Biochemist: The target is a Rieske domain-containing protein: MFIALERLINLDEGYRRSFQVAGRSLLLLVVEGQPVLLENRCPHQGASLHDASLQGRVLRCARHGVEFDLRSGQALNAQCTGLSLLHTAYDGDRIGVDL

The starting nanobody, numbered sequentially along its chain, is: QVQLVESGGGLVQAGGSLRLSCTASGRTSSTFLMAWFRQAPGKEREFLATVLWSDGGAYYMDSVKGRFTISRDKGKNTVYLQMDSLKPEDTAVYYCTALLGIFVRSKYWGQGTQVTVSS

Here is the predicted structure of the unmutated complex.
Amino acid sequence: MFIALERLINLDEGYRRSFQVAGRSLLLLVVEGQPVLLENRCPHQGASLHDASLQGRVLRCARHGVEFDLRSGQALNAQCTGLSLLHTAYDGDRIGVDL
Amino acid sequence: QVQLVESGGGLVQAGGSLRLSCTASGRTSSTFLMAWFRQAPGKEREFLATVLWSDGGAYYMDSVKGRFTISRDKGKNTVYLQMDSLKPEDTAVYYCTALLGIFVRSKYWGQGTQVTVSS
């Protein structure tokens, strides 16, 4: 089922917004011109990623400083599972997710 | 790499109509959608309508639905905004924008055209 998140024309570089979708917190980012959608939960210990710092395509969790590559989701400086990256979906003028 | 030029703004009495045009030039072959925004003095820029380039599907903010119509002419690389039943609160600078593909770094803006609706 498609769940709309944002109008495509409203996306800009540096876009960051969290959404509550079907009991999940999702984070939509725009990085280097591309949308990235992920669960808003650090795999290390579950902290919200809303306030994570971003340098290039590296997302750094604010709680313990674990860094993740946004392309692969892999942790770069810790031994933990990677980010839960989701595929974006498109319907009309909206970006969203199929759940 | 893409240039957008709006036209058709002006002064109109309340209840009147205007048709805005925006023509894209340059590398436009990957145009995915075009849209209209407006900005009144002292207010945030406001989304109005989008048209998908491939099939002409149109989407509107509720506040203008039924009064404004967006359309496009692919052959002329032009998007239109037909504005009917104009009200003084529609007074704003109207901006055209285009998204080439889904990449946000390929988003372009026009310079704007003034619409003034007098009572």

Structural biologist: Every structure and binding effect here is a prediction, and none is an experimental measurement.

Biochemist: What happens with Y59W in CDR2, plus T97S and V104L in CDR3?

Structural biologist: The variant is expected to be a weaker binder than the starting design. Trp59 adds target Gly92 to the tyrosine's contact with Asp93, and Ser97 still meets target Ile9. Leu104 keeps target Leu11 and Val30 but loses Asp12 and Gly33, including a backbone hydrogen bond to Gly33. The longer side chain may fit poorly, though any of the three substitutions could be responsible.

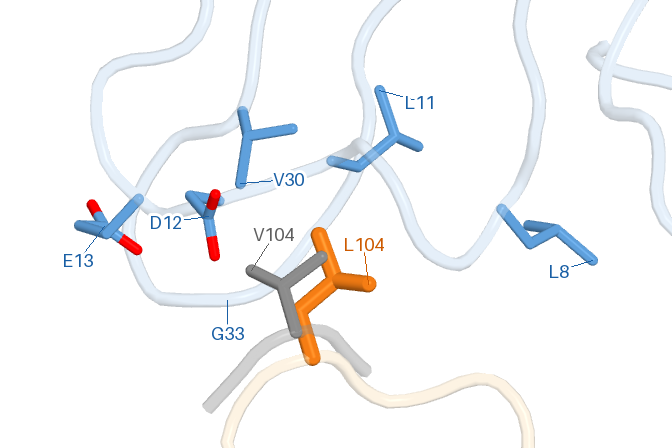
V104L near target Leu11, Asp12, Val30 and Gly33, with the old side chain gray, the new one orange and target residues blue. In every panel, a dashed line is a polar contact in that particular model; the description keeps to bonds found in a majority of the models.

Biochemist: And L33G in CDR1 with Y59S?

Structural biologist: That comes out far behind in the prediction. Leu33 rests against target Ile9, while glycine has no side chain to offer. Ser59 trades target Asp93 for Tyr90 and a hydrogen bond to the Gly92 backbone, but in a different binding pose. Removing two large side chains probably undermines the original fit.

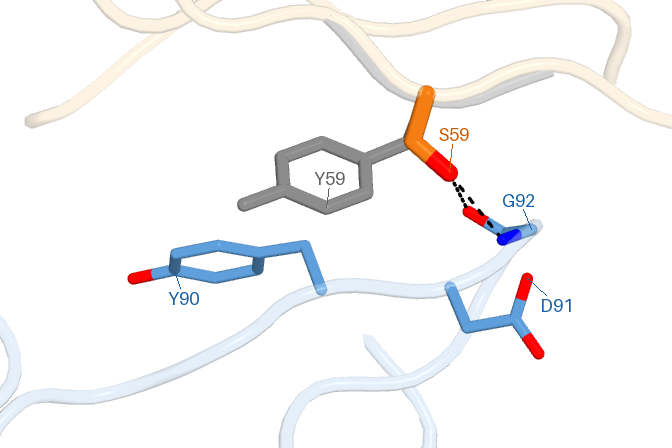
Y59S near target Tyr90, Asp91 and Gly92, with the old binder overlaid on the new pose.

Biochemist: What about L33F with T97V?

Structural biologist: Together they are expected to reduce affinity sharply. Both positions still touch target Ile9, and Phe33 also reaches target Leu8. The contacts don't explain the loss, but evidently more hydrophobic side chains are no guarantee of a better fit.

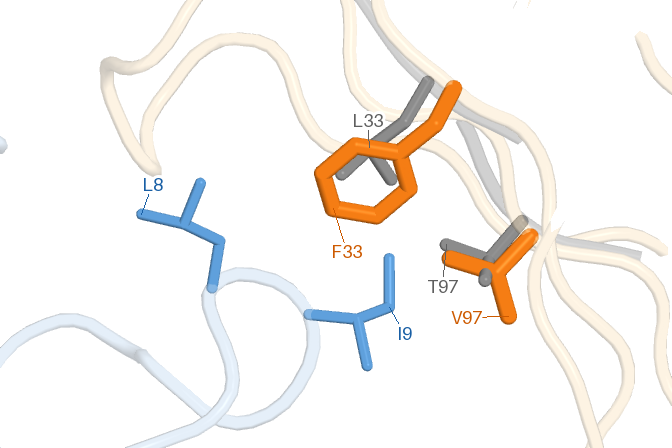
L33F and T97V beside target Leu8 and Ile9.

Biochemist: How does L33I fare alongside T50V in CDR2?

Structural biologist: A much weaker binder is expected, and it has no reliable docking position. Both changes look mild, yet isoleucine branches closer to the backbone than the leucine facing target Ile9, and valine lacks the hydroxyl of the threonine beside target Asp93. Either could matter.

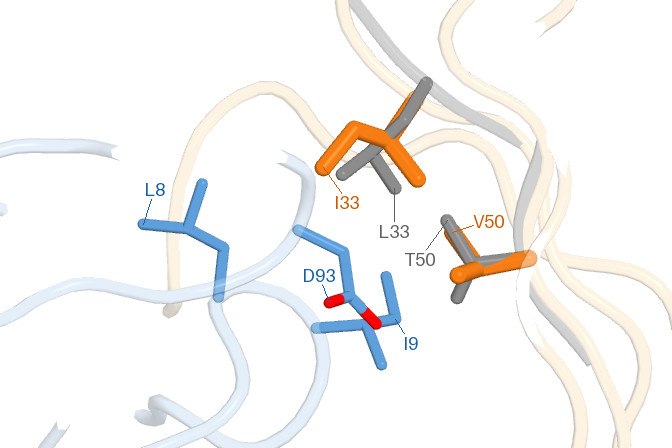
L33I and T50V overlaid on the earlier pose, near target Leu8, Ile9 and Asp93.

Biochemist: Suppose we combine F32L and A35L in CDR1 with L99V in CDR3?

Structural biologist: The prediction puts that far behind, without a dependable pose. Binder Phe32 and Leu99 both cover target Leu8, and both shrink, while Ala35 grows next to target Ile9. That might leave a gap around one helical residue and crowd its neighbor.

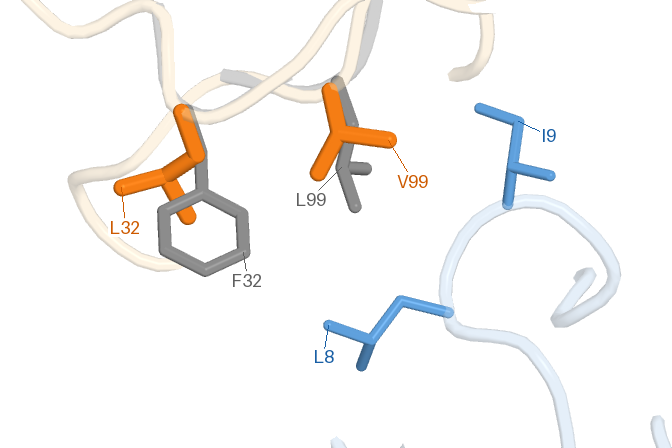
F32L and L99V overlaid on the earlier pose, near target Leu8 and Ile9.

Biochemist: What do F32Y, F103N and V104P do?

Structural biologist: They are expected to enhance affinity, and all three carry forward into the best design so far. Tyr32 keeps the ring against target Leu8 and adds a hydrogen bond to the target's Gly92 backbone. In CDR3, Asn103 only grazes target Gly33, whereas phenylalanine lay against Gln34. Pro104 retains target Leu11 and Val30 and may stiffen the loop. Like Leu104, it loses target Asp12 and the Gly33 hydrogen bond, so those appear dispensable. Binder Arg105 also swaps a hydrogen bond to the target's Glu32 backbone for a salt bridge with Glu13. No one substitution can take the credit.

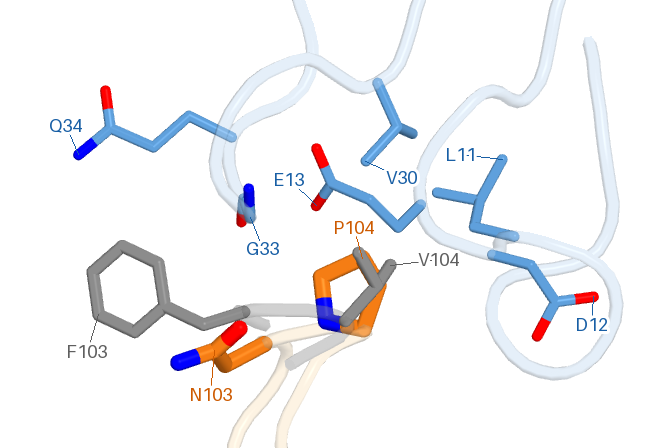
V104P and F103N near target Leu11, Val30, Gly33 and Gln34.

Biochemist: From there, what about Y32V with K107A in CDR3?

Structural biologist: Predicted affinity drops steeply, and the complex has no trustworthy pose. Valine cannot supply the tyrosine's ring or hydroxyl. Lys107 lies against target Ile9, hydrogen bonds to the backbones of Ile9 and Leu11, and forms a salt bridge with Asp12. Alanine lacks both its reach and its charge, so two likely anchors disappear together.

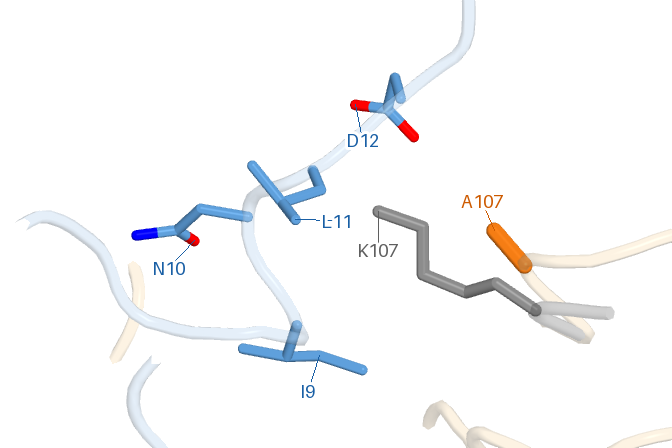
K107A overlaid on the earlier pose, near target Ile9, Leu11 and Asp12.

Biochemist: And G57R in CDR2 with I102R in CDR3?

Structural biologist: This pair comes out ahead in the prediction and joins the best design so far. Gly57 has no lasting contact, while Arg57 brushes target Asp91 and Gly92. Arg102 lies against target Leu8 and Tyr90 just as isoleucine does, presumably using its hydrocarbon stem. Added positive charge may suit this acidic surface, although neither arginine shows a salt bridge.

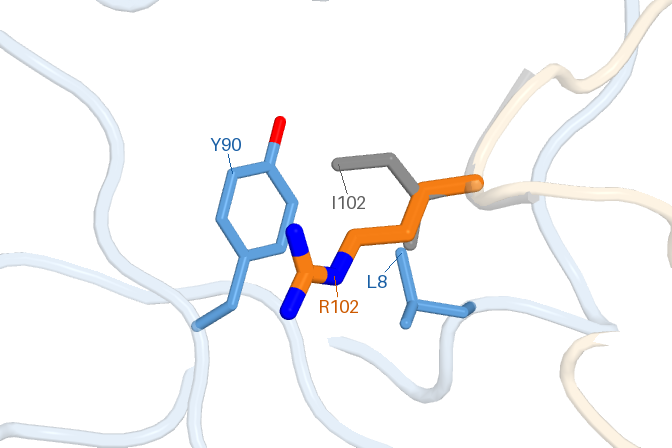
I102R beside target Leu8 and Tyr90.

Biochemist: How about T50S, L52K and R105Y?

Structural biologist: That variant is expected to bind far more weakly. Ser50 gains a hydrogen bond to target Asp93, but Lys52 only skims target Gly92, where leucine covers both Gly92 and Asp93. Tyr105 stays against target Glu32 and Gly33, with a neutral hydrogen bond replacing the Glu13 salt bridge. Binder Leu33 also loses target Ile9. The new hydrogen bonds seem poor compensation for the lost packing and charge pairing.

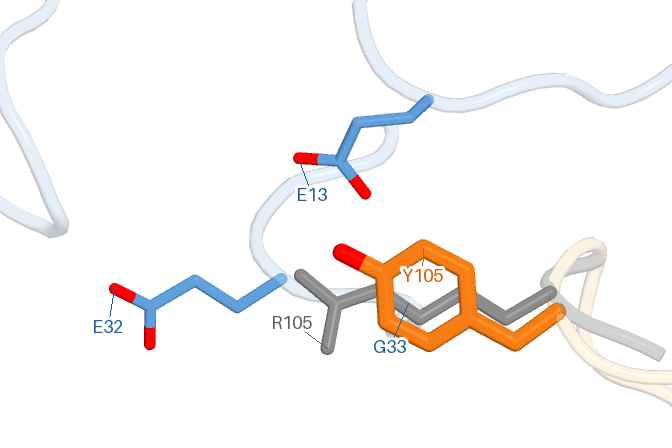
R105Y near target Glu13, Glu32 and Gly33.

Biochemist: What follows from R57S and R102G?

Structural biologist: A large reduction in affinity is expected. Neither new residue holds a target contact, so the light touch at target Asp91 and Gly92 goes, along with the packing on Leu8 and Tyr90. Binder Pro104 also loses target Val30, and Arg105 its salt bridge. A flexible glycine may unsettle CDR3, though two positive charges vanish as well.

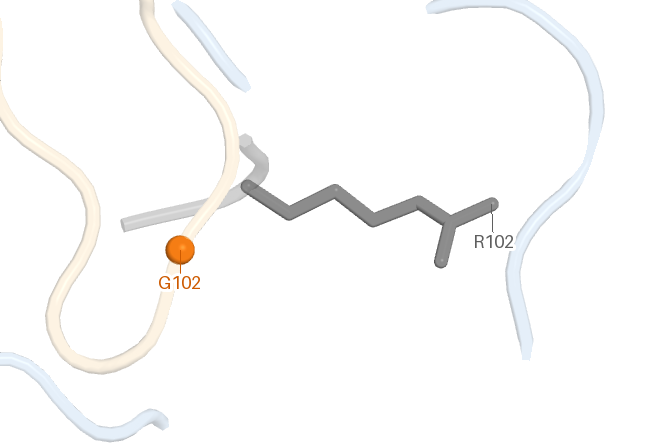
R102G, with the old binder overlaid on the new pose and no target residue close enough to draw.

Biochemist: What if we make Y59L, R102I and R105V?

Structural biologist: It comes out behind in the prediction. Leu59 keeps target Asp93 but loses Gly92, and Ile102 preserves the arginine's contacts. Val105 gives up target Glu13 and Glu32 for Leu11 and a backbone hydrogen bond with Gly33. Its neighbors rearrange: Asn103 meets target Gln34 and Pro35, and Pro104 leaves target Leu11 and Val30 for Gly33. Again, removing positive charge may contribute.

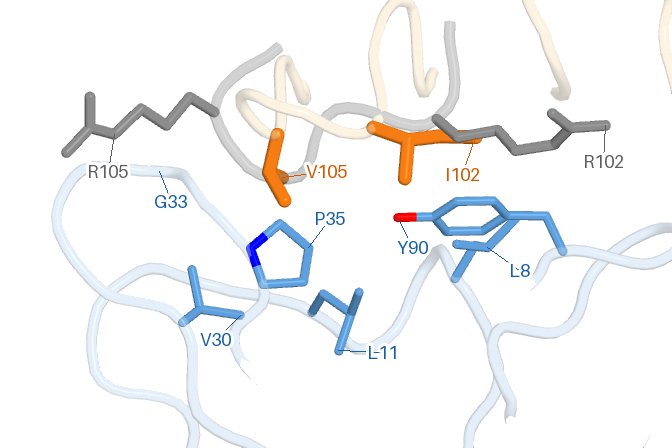
R105V and R102I near target Leu8, Leu11, Gly33 and Tyr90, with the old binder overlaid on the new pose.

Biochemist: And Y32R, L33D and T97Y?

Structural biologist: These are expected to reduce affinity greatly, leaving the pose uncertain. Arg32 removes the ring covering target Leu8. Asp33 would put a negative charge where leucine touches the target's nonpolar Ile9 and acidic Asp93, while Tyr97 may be too bulky for threonine's place beside Ile9.

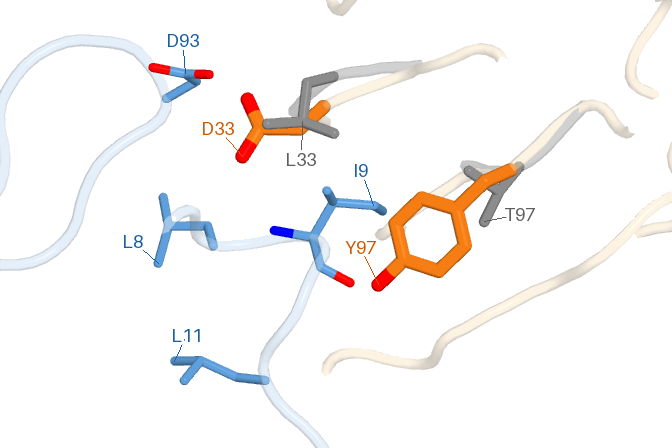
L33D and T97Y overlaid on the earlier pose, near target Leu8, Ile9 and Asp93.

Biochemist: Where do L52F and Y59A leave us?

Structural biologist: Far behind in the prediction, with no convincing placement on the target. Binder Leu52 and Tyr59 both lie against the target's Gly92 and Asp93 loop. Enlarging one and trimming the other probably spoils the shape that cradles it.

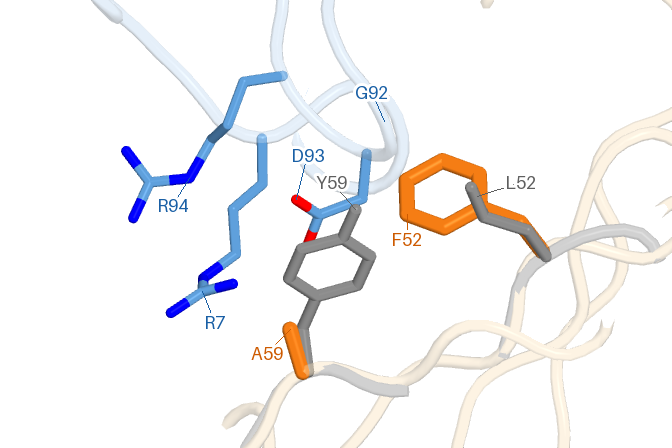
L52F and Y59A overlaid on the earlier pose, near target Gly92 and Asp93.

Biochemist: What about R57G, L99K and P104V?

Structural biologist: The result is expected to be a much weaker binder. Val104 recovers target Asp12 and the Gly33 backbone hydrogen bond, Lys99 touches target Ile9 as well as Leu8, and binder Ala35 regains Ile9. However, Gly57 makes no steady contact, Tyr32 loses its hydrogen bond, Leu33 loses target Asp93, and Arg102 loses target Leu8.

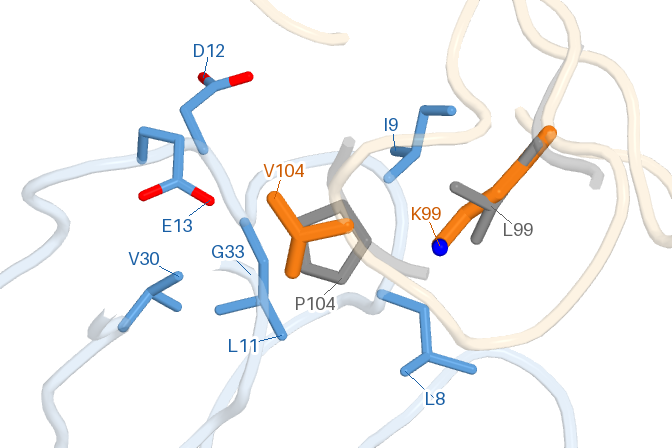
P104V and L99K near target Leu8, Ile9, Asp12 and Gly33.

Biochemist: And L99K with P104V, leaving Arg57 in place?

Structural biologist: Affinity is still expected to fall relative to the best design so far, but by less. Val104 recovers the same contacts and Lys99 touches only target Leu8, as leucine does. The Leu33 and Arg102 losses recur, but Tyr32 keeps its hydrogen bond. Since these two variants differ only at binder position 57, arginine there appears helpful despite its faint contact. The remaining deficit could reflect a charge beside the nonpolar Leu8, a looser loop without proline, or both.

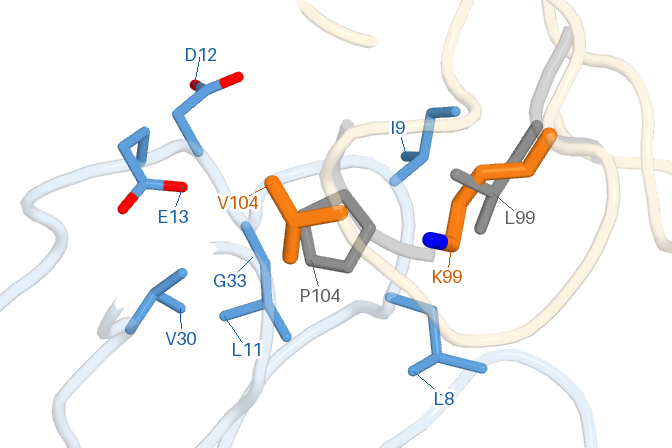
P104V and L99K near target Leu8, Leu11, Val30 and Gly33.

Biochemist: How do T50S and N103Q compare?

Structural biologist: They come out far behind in the prediction. Ser50 leaves target Asp93 and only grazes Leu8, while Gln103 loses asparagine's light touch on target Gly33. The pose shifts, separating binder Leu52 from target Asp93, and binder Arg105 from target Glu13 and Glu32. Both Ser50 variants fare badly, so threonine's methyl group may help seat CDR2, though neither tests it alone.

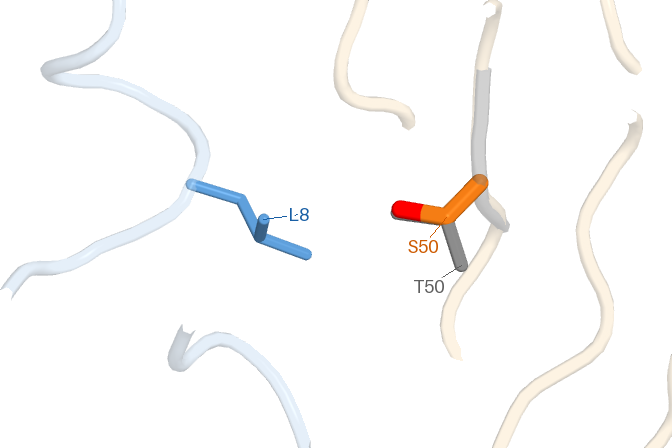
T50S near target Leu8, with the old binder overlaid on the new pose.

Biochemist: What about T50H with Y59H?

Structural biologist: A far weaker binder is expected, with no well-defined pose. His50 may crowd target Asp93, where threonine fits, and His59 offers a smaller, more polar ring than tyrosine to target Gly92 and Asp93.

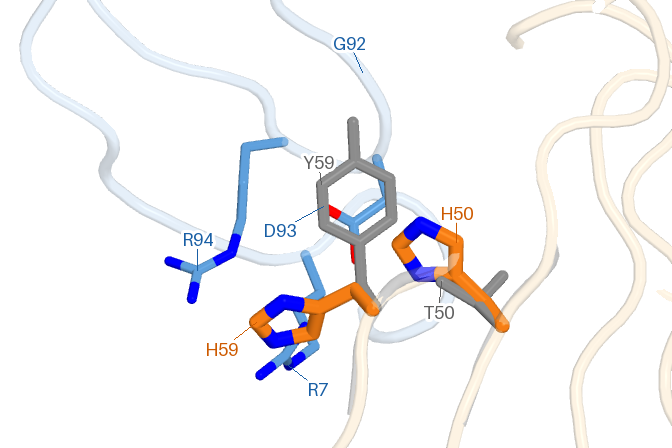
T50H and Y59H overlaid on the earlier pose, near target Gly92 and Asp93.

Biochemist: Which design is best overall?

Structural biologist: The one carrying F32Y, G57R, I102R, F103N and V104P. It is expected to bind more strongly than the starting design, and its interface is predicted with confidence.

Its sequence is: QVQLVESGGGLVQAGGSLRLSCTASGRTSSTYLMAWFRQAPGKEREFLATVLWSDGRAYYMDSVKGRFTISRDKGKNTVYLQMDSLKPEDTAVYYCTALLGRNPRSKYWGQGTQVTVSS

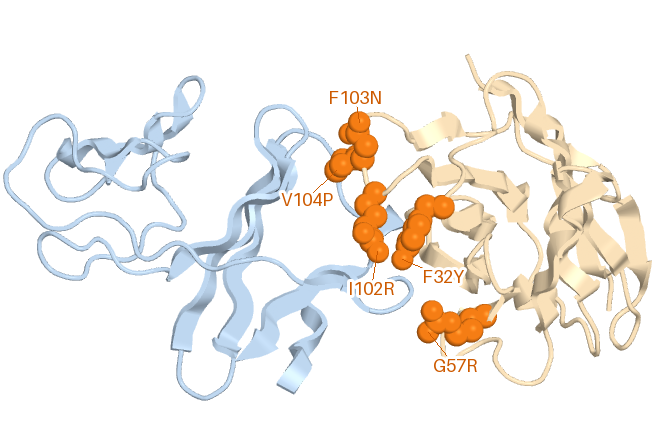
The final complex, with the target pale blue, the binder pale orange and side chains that differ from the start as orange spheres.

Biochemist: So what does this target want from a binder?

Structural biologist: The predictions favor a close, largely nonpolar fit around the target's helical Leu8 and Ile9. Binder Tyr32, Leu99 and Arg102 cover Leu8, while Leu33, Thr97 and framework residues Phe37 and Phe47 surround Ile9. The target's Gly92 and Asp93 loop suits the binder's small Thr50, aliphatic Leu52 and aromatic Tyr59, with Tyr32 supplying a hydrogen bond. Compact Pro104 sits against target Leu11 and Val30.

Around that core, they favor long, positive side chains: Lys107 for target Asp12 and the neighboring backbone, Arg105 for target Glu13, and Arg57 near target Asp91.

They disfavor stripping away those charges, introducing charge at binder positions 33, 52 or 99, and reshaping residues 33, 50, 59 or 97, even conservatively. Because the substitutions come in groups, most single-position preferences remain inferences.